Tuning a minibinder against a Picrophilus torridus dehydrogenase

The target is a dehydrogenase from Picrophilus torridus, or possibly one domain of it.

Target sequence: MNIVEIARMPENERKSEMMDLFKNLMSKNDAEMLSSMKDLITEMCRDANENEYINLCLTNMSIVLSMDDRSLKSFIKIRMKANSELNDSYKSRDMEMIEKAMERLPENDRKRLMAAMGQ

Starting binder: MSEERARRLIRELRELFRRKLSEFFSGNPKERRKYLEEFRKEAKELLEEYESGDPEVRELVKKFRRRIRFYIAYFKAYAEAKKQEEEEEE

Co-folded model of the target and the binder:
């Protein structure tokens, strides 16, 4: 099952699949985690429409917002590194989709993610 | 009137973002801090031009200020990620 198919699922199914994916991802060392993230983001940039991308971003945000601050900051660091290694077109699209998802979050959730990203 | 001003603001910000994103991603890595400060300054000046307008335009300015704060935070995180990569490779 590819990541775009997960993004198309109803929210409850999408979150369940992504929680399993996060569990697998977090069991990897940093290099493998980074490589896996880059592949997933590339697939979304290539094949997902805007609505699918934003929905997946929101689901992922809901999952990472349940982490403690240290885990959240660590995840964001690797996530940003994955973005930084994409081609410029995909970097720009990924950033734009994250921004649009951030606009849809409750204010406190947005503030916490901004703090974790801007440290 | 206010619709025309809103469209102009959107167009000007789109052009600013396109130019500054290209400069930040494709420009000299050693100058990323400079590009970020220029982006912050130019975005601030552009939005200030529209602050003293109709309530609808002012709400749009408020929305874009949040978006700009996100982009600034993102660029800082991006620059840190690239700096670590360069140090590990060197």
């Amino acid at each position: 099952m590819n990541i775009v198919e997960i993004a198309r699922m109803p929210e409850n199914e999408r979150k369940s699949e992504m929680m399993d994916l996060f569990k697998n991802l977090m069991s990897k060392n940093d290099a493998e985690m980074l490589s896996s993230m880059k592949d997933l983001i590339t697939e979304m940039c290539r094949d997902a429409n805007e609505n699918e991308y934003i929905n997946l971003c929101l689901t992922n945000m809901s999952i990472v917002l349940s982490m403690d601050d240290r885990s959240l900051k660590s995840f964001i660091k690797i996530r940003m590194k994955a973005n930084s290694e994409l081609n410029d077109s995909y970097k720009s699209r990924d950033m734009e989709m994250i921004e649009k998802a951030m606009e849809r979050l409750p204010e406190n959730d947005r503030k916490r993610l901004m703090a974790a990203m801007g440290q | 009137m206010s619709e025309e001003r809103a469209r102009r603001l959107i167009r000007e910000l789109r052009e600013l973002f396109r130019r500054k994103l290209s400069e930040f991603f494709s420009g000299n890595p050693k100058e990323r801090r400079k590009y970020l400060e220029e982006f912050r300054k130019e975005a601030k000046e552009l939005l200030e031009e529209y602050e003293s307008g109709d309530p609808e335009v002012r709400e749009l300015v408020k929305k874009f200020r949040r978006r700009i704060r996100f982009y600034i935070a993102y660029f800082k995180a991006y620059a840190e990620a690239k700096k670590q990569e360069e140090e590990e490779e060197e």

All structures and changes in binding here are computed predictions, not measurements.

Problem: Trial 1 is A77P+E80K. The binder's Ala77 rests on the target's Met80, while Glu80 has no steady partner. Which is predicted to bind more tightly, this variant or the starting design?

Solution: The starting design, by far, so it remains the working design. The variant finds no convincing placement on the target, possibly because proline disrupts the binder's third helix, which supplies most of the interface.

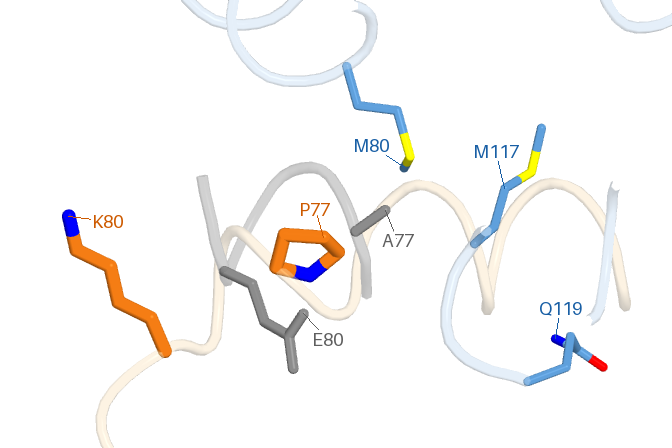
A77P+E80K near the target's Met80 and Met117, with old side chains gray, new ones orange and target residues blue. In every panel, a dashed line is a polar contact in that particular model; the description keeps to bonds found in a majority of the models.

Problem: Trial 2 is F25Y+Q84E. Phe25, on the first helix, lies against the target's Lys91 and Ser92, and Gln84 grazes its Lys77. Would this swap improve predicted binding?

Solution: Yes, and both mutations enter the working design. Glu84 forms a salt bridge with the target's Lys77. Tyr25 keeps only Lys91, and the binder's Ser26 loses its hydrogen bond to Asp88, so the new charge pair is the likelier benefit.

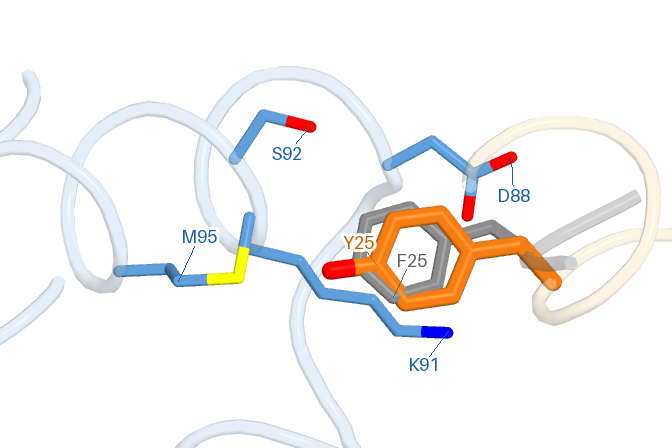
F25Y beside the target's Asp88, Lys91 and Ser92.

Problem: Trial 3 is Y78E+K82L. Tyr78 and Lys82 both touch the target's Ser84, and Tyr78 also leans on and hydrogen-bonds to Lys91. Is the variant predicted to be stickier?

Solution: No, far less sticky, with no reliable bound arrangement. Losing the aromatic ring or the neighboring lysine could be responsible.

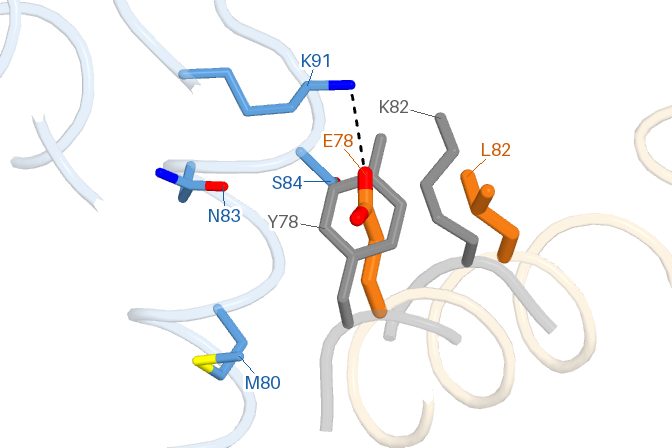
Y78E+K82L near the target's Ser84 and Lys91.

Problem: Trial 4 is R69K+Y78I. Arg69 sits near the target's like-charged Arg110, and Tyr78 spans its Ser84 and Lys91. What is the predicted effect on binding?

Solution: Decline, and a steep one. Lys69 only brushes the target's Met114. Ile78 touches Met80 and Ser84 but loses Lys91, presumably because it lacks tyrosine's reach and hydroxyl.

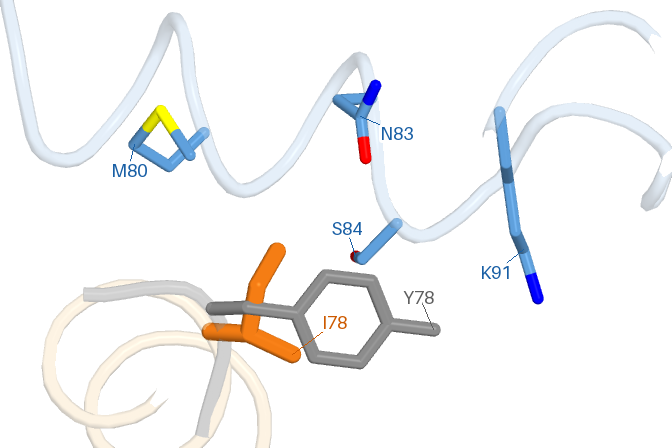
Y78I among the target's Met80, Ser84 and Lys91.

Problem: Trial 5 is Y74K+A77G. Tyr74 nestles against the target's Met80 and Met95 and hydrogen-bonds to Asn83, while Ala77 meets Met80 and Met117. Is the variant expected to bind better?

Solution: No, much worse, and no credible complex emerges. Lysine brings charge into a greasy patch and glycine tends to loosen helices, so either could be at fault.

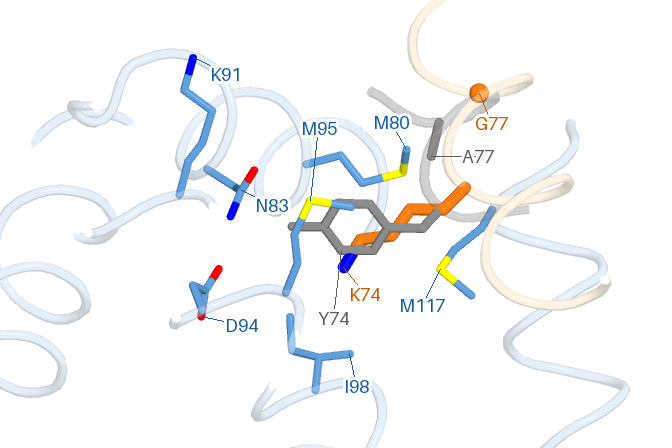
Y74K+A77G near the target's Met80, Asn83 and Met95.

Problem: Trial 6 is K30E+R67K+Y74R. Lys30, in a loop, has no lasting contact. Arg67 pairs with the target's Glu99 and Glu103, and Tyr74 sits against its Met80 and Met95. Is predicted binding better, worse or the same?

Solution: Far worse, with no dependable placement. As in trial 5, a positive charge among the target's methionines is a plausible cause.

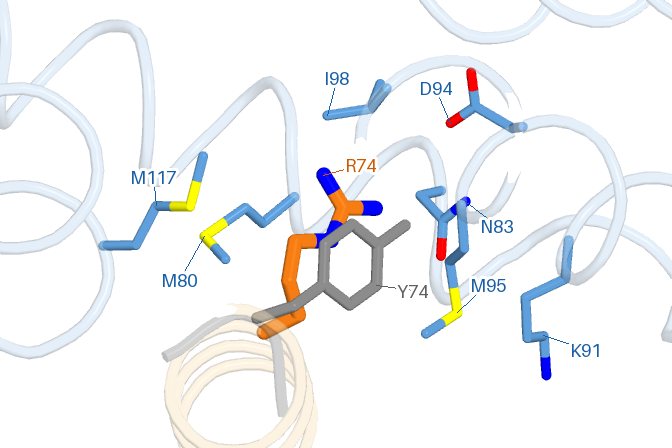
Y74R facing the target's Met80, Asn83 and Met95.

Problem: Trial 7 is Y25F+Y74W+F75L. Tyr25 touches the target's Lys91, Tyr74 its Met80, Asn83 and Met95, and Phe75 its Met95. Which is predicted to bind more tightly, the variant or the working design?

Solution: The variant, which becomes the working design. Trp74 gives up the Asn83 hydrogen bond but contacts the target's Met80, Asn83, Met95, Ile98 and Met117. Leu75 keeps Met95, Phe25 reaches Asp88, Lys91 and Met95, and Ser26 regains its bond to Asp88. The larger ring probably fills the hydrophobic patch better, though its share of the gain is not isolated.

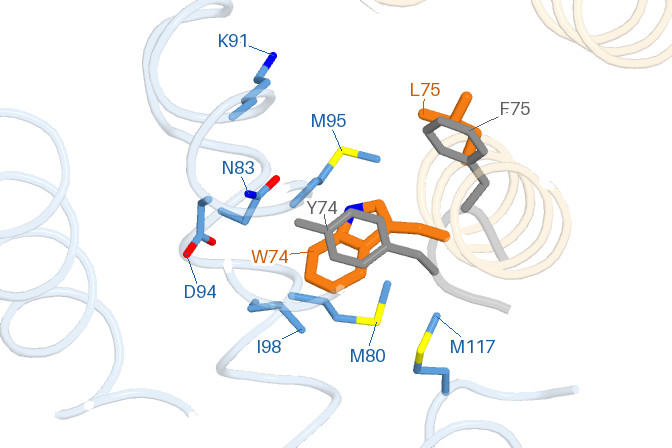
Y74W+F75L with the target's Met80, Met95, Ile98 and Met117.

Problem: Trial 8 is Y71K+A81I. Tyr71 lies on the target's Met95 and Glu99, and Ala81 currently has no steady contact. Would adopting this pair improve predicted binding?

Solution: Yes, and both are carried forward. Lys71 still touches the target's Met95 and forms a salt bridge to Glu99, which the binder's Arg67 gives up. Ile81 settles against the target's Met80 and Lys81, plausibly filling space that alanine left empty.

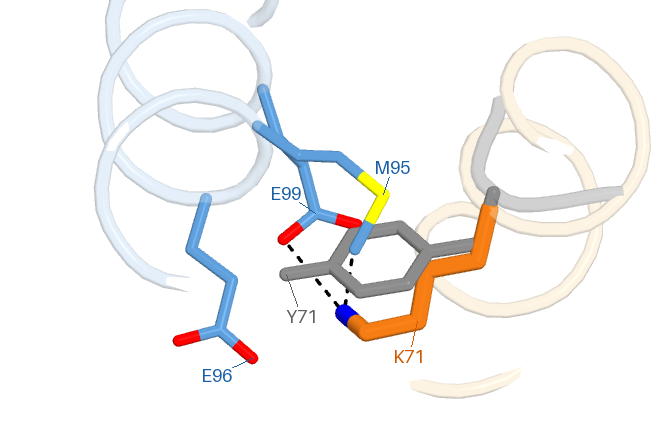
Y71K beside the target's Met95 and Glu99.

Problem: Trial 9 is A77K+E85D. Ala77 touches the target's Met80. The binder's Glu85 pairs with the target's Lys81 but also sits near the target's own Glu85. Is the variant predicted to be stickier?

Solution: No, about unchanged, so the working design stays. The binder's Lys77 lies along Met80 and Met117, apparently with room to spare, and Asp85 reproduces both the attraction and the repulsion.

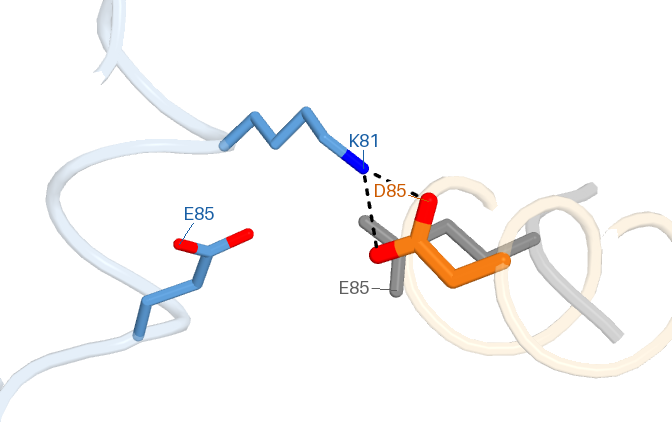
E85D opposite the target's Lys81 and Glu85.

Problem: Trial 10 is R58A+K71Y. Arg58 has no regular partner, while Lys71 meets the target's Met95 and Glu99. What change in binding is predicted?

Solution: None, and neither mutation is kept. Ala58 makes no steady contact, and Tyr71 touches both of lysine's partners without the salt bridge. Since this reversal costs nothing evident, Ile81 probably supplied much of trial 8's gain.

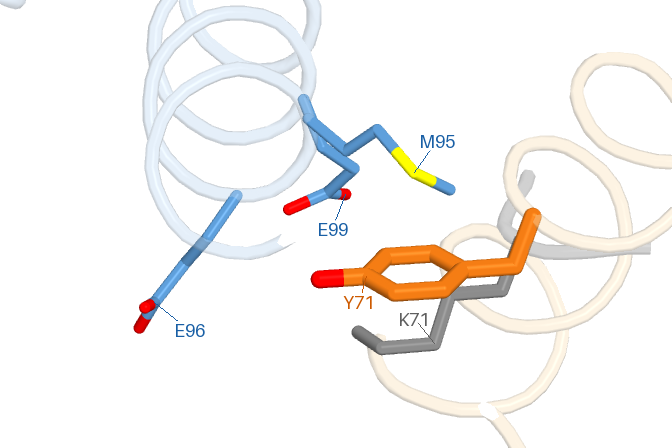
K71Y against the target's Met95 and Glu99.

Problem: Trial 11 is S26K+R67K+R69A. Ser26 hydrogen-bonds to the target's Asp88, Arg67 lies along its Glu99 and forms a salt bridge with Glu103, and Arg69 has no steady contact. Is binding expected to improve?

Solution: No, it gets worse. Lys26 only skims Asp88, and Ala69 skims Met114. Lys67 keeps the salt bridge but loses arginine's close packing, suggesting that suitable charges alone are not enough.

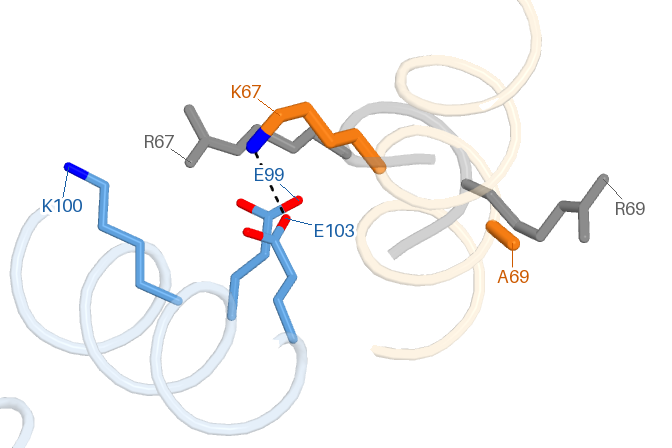
R67K+R69A near the target's Glu99, Lys100 and Glu103.

Problem: Trial 12 is F25H+W74S. Phe25 rests on the target's Asp88 and Lys91, and Trp74 occupies its methionine patch. Is predicted binding better, worse or the same?

Solution: Much worse, with no trustworthy complex. Small, polar serine would leave the patch largely empty, though histidine may contribute too.

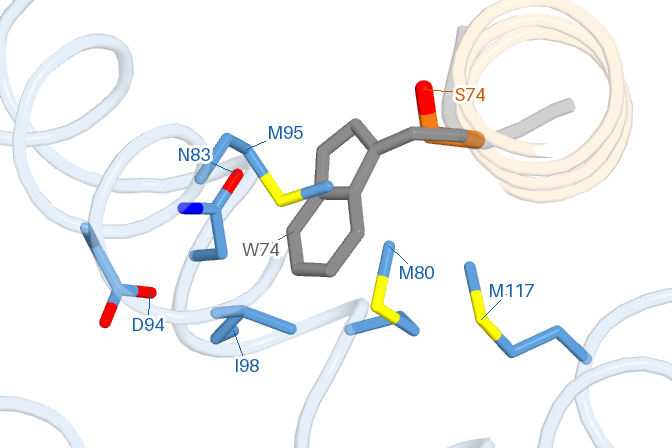
W74S amid the target's Met80, Met95, Ile98 and Met117.

Problem: Trial 13 is L21N+I81V. Leu21 contacts the target's Met95, and Ile81 its Met80 and Lys81. Which is predicted to hold the target more tightly, the variant or the working design?

Solution: The working design, by a wide margin. Asn21 hardly reaches Met95, while Val81 loses Met80 and just grazes Lys81. Both changes remove nonpolar surface, which likely loosens the fit.

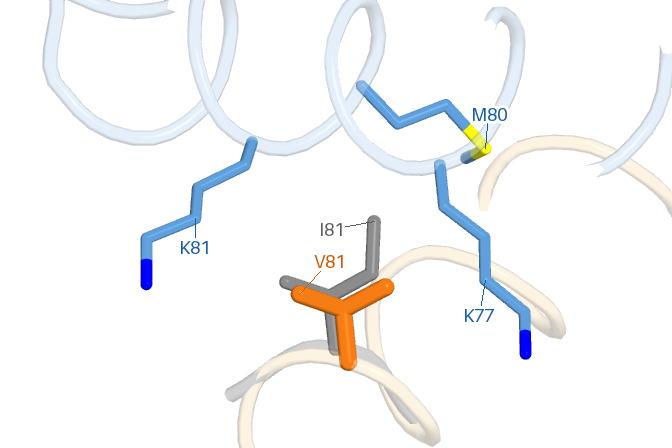
I81V beside the target's Met80 and Lys81.

Problem: Trial 14 is L46I+A73V+A77N. Leu46, on the second helix, has no steady target contact. Ala73 brushes the target's Met114 and Met117, and Ala77 touches Met80. Would switching improve predicted binding?

Solution: No, it is a sideways move and is not kept. Ile46 stays uninvolved, Val73 presses on Met114 and Met117, and Asn77 adds a hydrogen bond to the Met117 backbone. The binder's Lys82 loses a bond to Ser84, but the contacts do not clearly explain the tie.

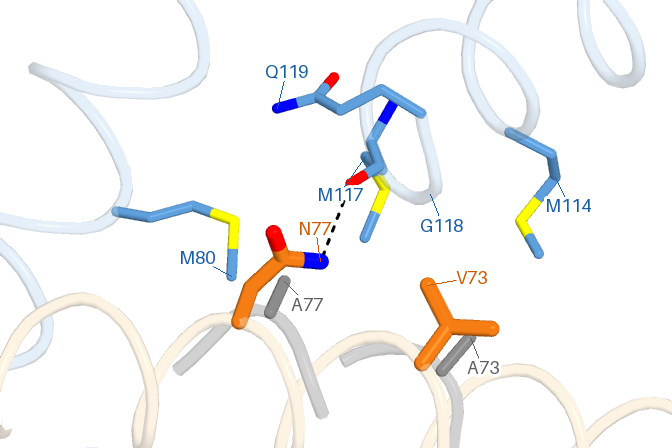
A73V+A77N near the target's Met80, Met114 and Met117.

Problem: Trial 15 is W74M+E85W. Trp74 fills the target's methionine patch, and the binder's Glu85 pairs with the target's Lys81. Is the variant expected to be stickier?

Solution: No, far less so, and its placement is uncertain. Flexible methionine may be a poor substitute for a broad ring, though the change at 85 also removes an acidic partner for Lys81.

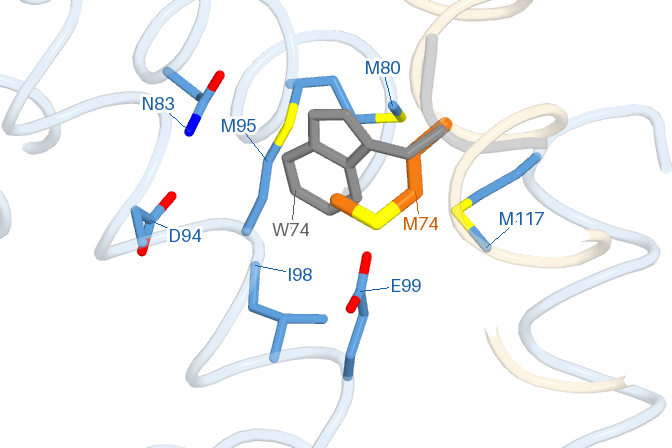
W74M among the target's Met80, Met95 and Ile98.

Problem: Trial 16 is Y78E+E84K. Tyr78 contacts the target's Ser84 and Lys91, and Glu84 pairs with its Lys77. What is the predicted consequence for binding?

Solution: Decline, a large one. Glu78 gains a salt bridge to Lys91 but loses the ring's packing, and Lys84 now faces the target's like-charged Lys77. The new bridge seems unable to repay these costs.

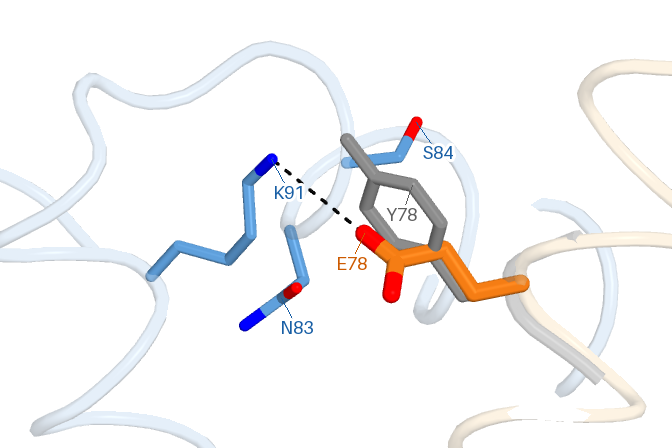
Y78E near the target's Ser84 and Lys91.

Problem: Trial 17 is F70L+Y78F. Phe70 spreads over the target's Ile98, Glu99, Met102, Met114 and Met117, while Tyr78 hydrogen-bonds to Lys91. Is the variant predicted to bind better?

Solution: No, far worse. Leu70 loses Ile98 and Met117, and Phe78 retains only Ser84. Both the ring at 70 and the hydroxyl at 78 may matter.

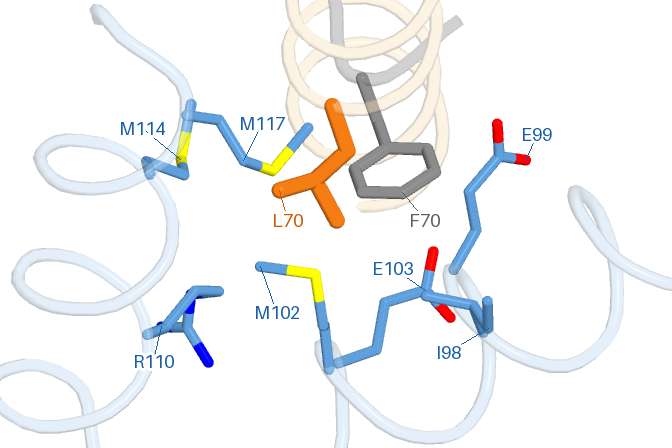
F70L facing the target's Ile98, Met102, Met114 and Met117.

Problem: Trial 18 is L21Y+K71R+Y78F. Leu21 and Lys71 touch the target's Met95, Lys71 pairs with Glu99, and Tyr78 bonds to Lys91. Is predicted binding better, worse or the same?

Solution: Worse. Tyr21 and Arg71 preserve the old contacts, and Phe78 still lies on Ser84 and Lys91. Its missing hydrogen bond is a likely cost, along with those lost from the binder's Ser26 and Lys82.

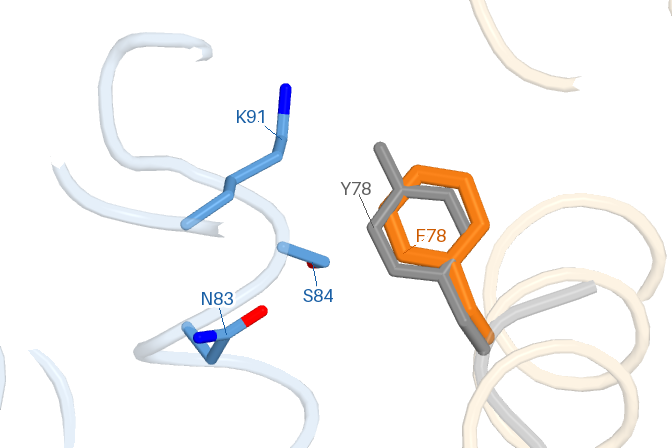
Y78F beside the target's Ser84 and Lys91.

Problem: Trial 19 is R67K+W74R+K82Q. Arg67 pairs with the target's Glu103, Trp74 sits among its methionines, and Lys82 hydrogen-bonds to Ser84. Which is predicted to bind more tightly, the variant or the working design?

Solution: The working design, by far. The variant has no convincing bound position, consistent with the earlier trials that put a charge at 74.

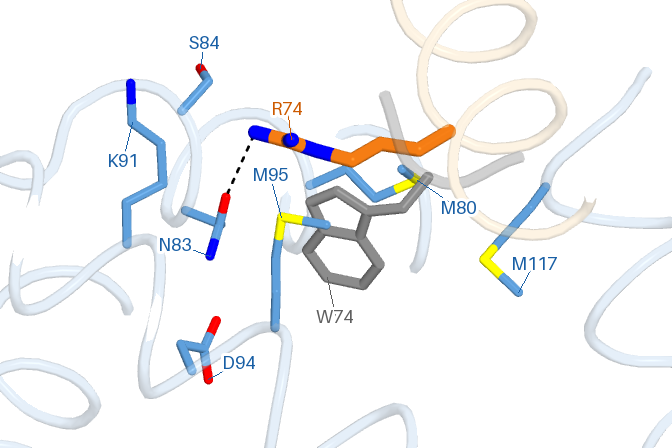
W74R near the target's Met80, Asn83 and Met95.

The best design is the one from trial 8, predicted to bind far better than the start, with a confidently modelled interface. It carries Y71K+Y74W+F75L+A81I+Q84E, with position 25 back to phenylalanine.

Final binder: MSEERARRLIRELRELFRRKLSEFFSGNPKERRKYLEEFRKEAKELLEEYESGDPEVRELVKKFRRRIRFKIAWLKAYAEIKKEEEEEEE

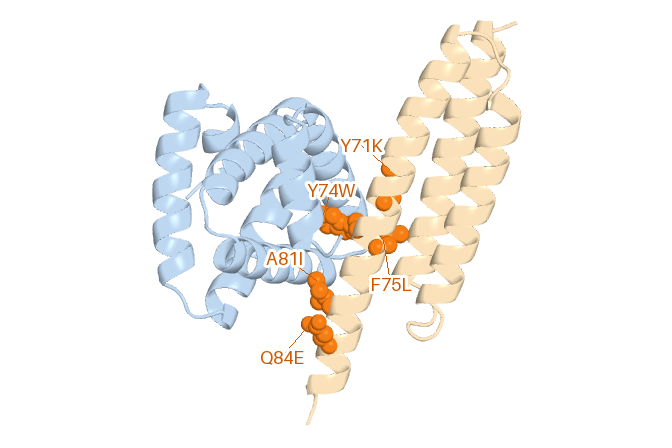
The final complex, with the target pale blue, the binder pale orange and side chains that differ from the start as orange spheres.

Since mutations always came in groups, single-position lessons remain inferences. The predictions favor large aromatics on the target's methionine-rich surface: Trp74 against Met80, Met95, Ile98 and Met117, and Phe70 reaching Met102 and Met114. Nonpolar Ile81 and Leu21 extend that cover, and Tyr78 offers both a ring and a hydroxyl to Lys91.

Around this center, they favor matched polar partners: the binder's Glu84 and an acid at 85 for the target's Lys77 and Lys81, Arg67 for Glu103, Lys82 for Ser84, and Ser26 for Asp88, with Phe25 alongside. Position 71 accepts lysine or tyrosine, and 77 accepts alanine, lysine or asparagine. The predictions argue against charged or non-aromatic residues at 74, replacing Tyr78, shrinking 70 or 81, a positive charge at 84, and proline or glycine at 77.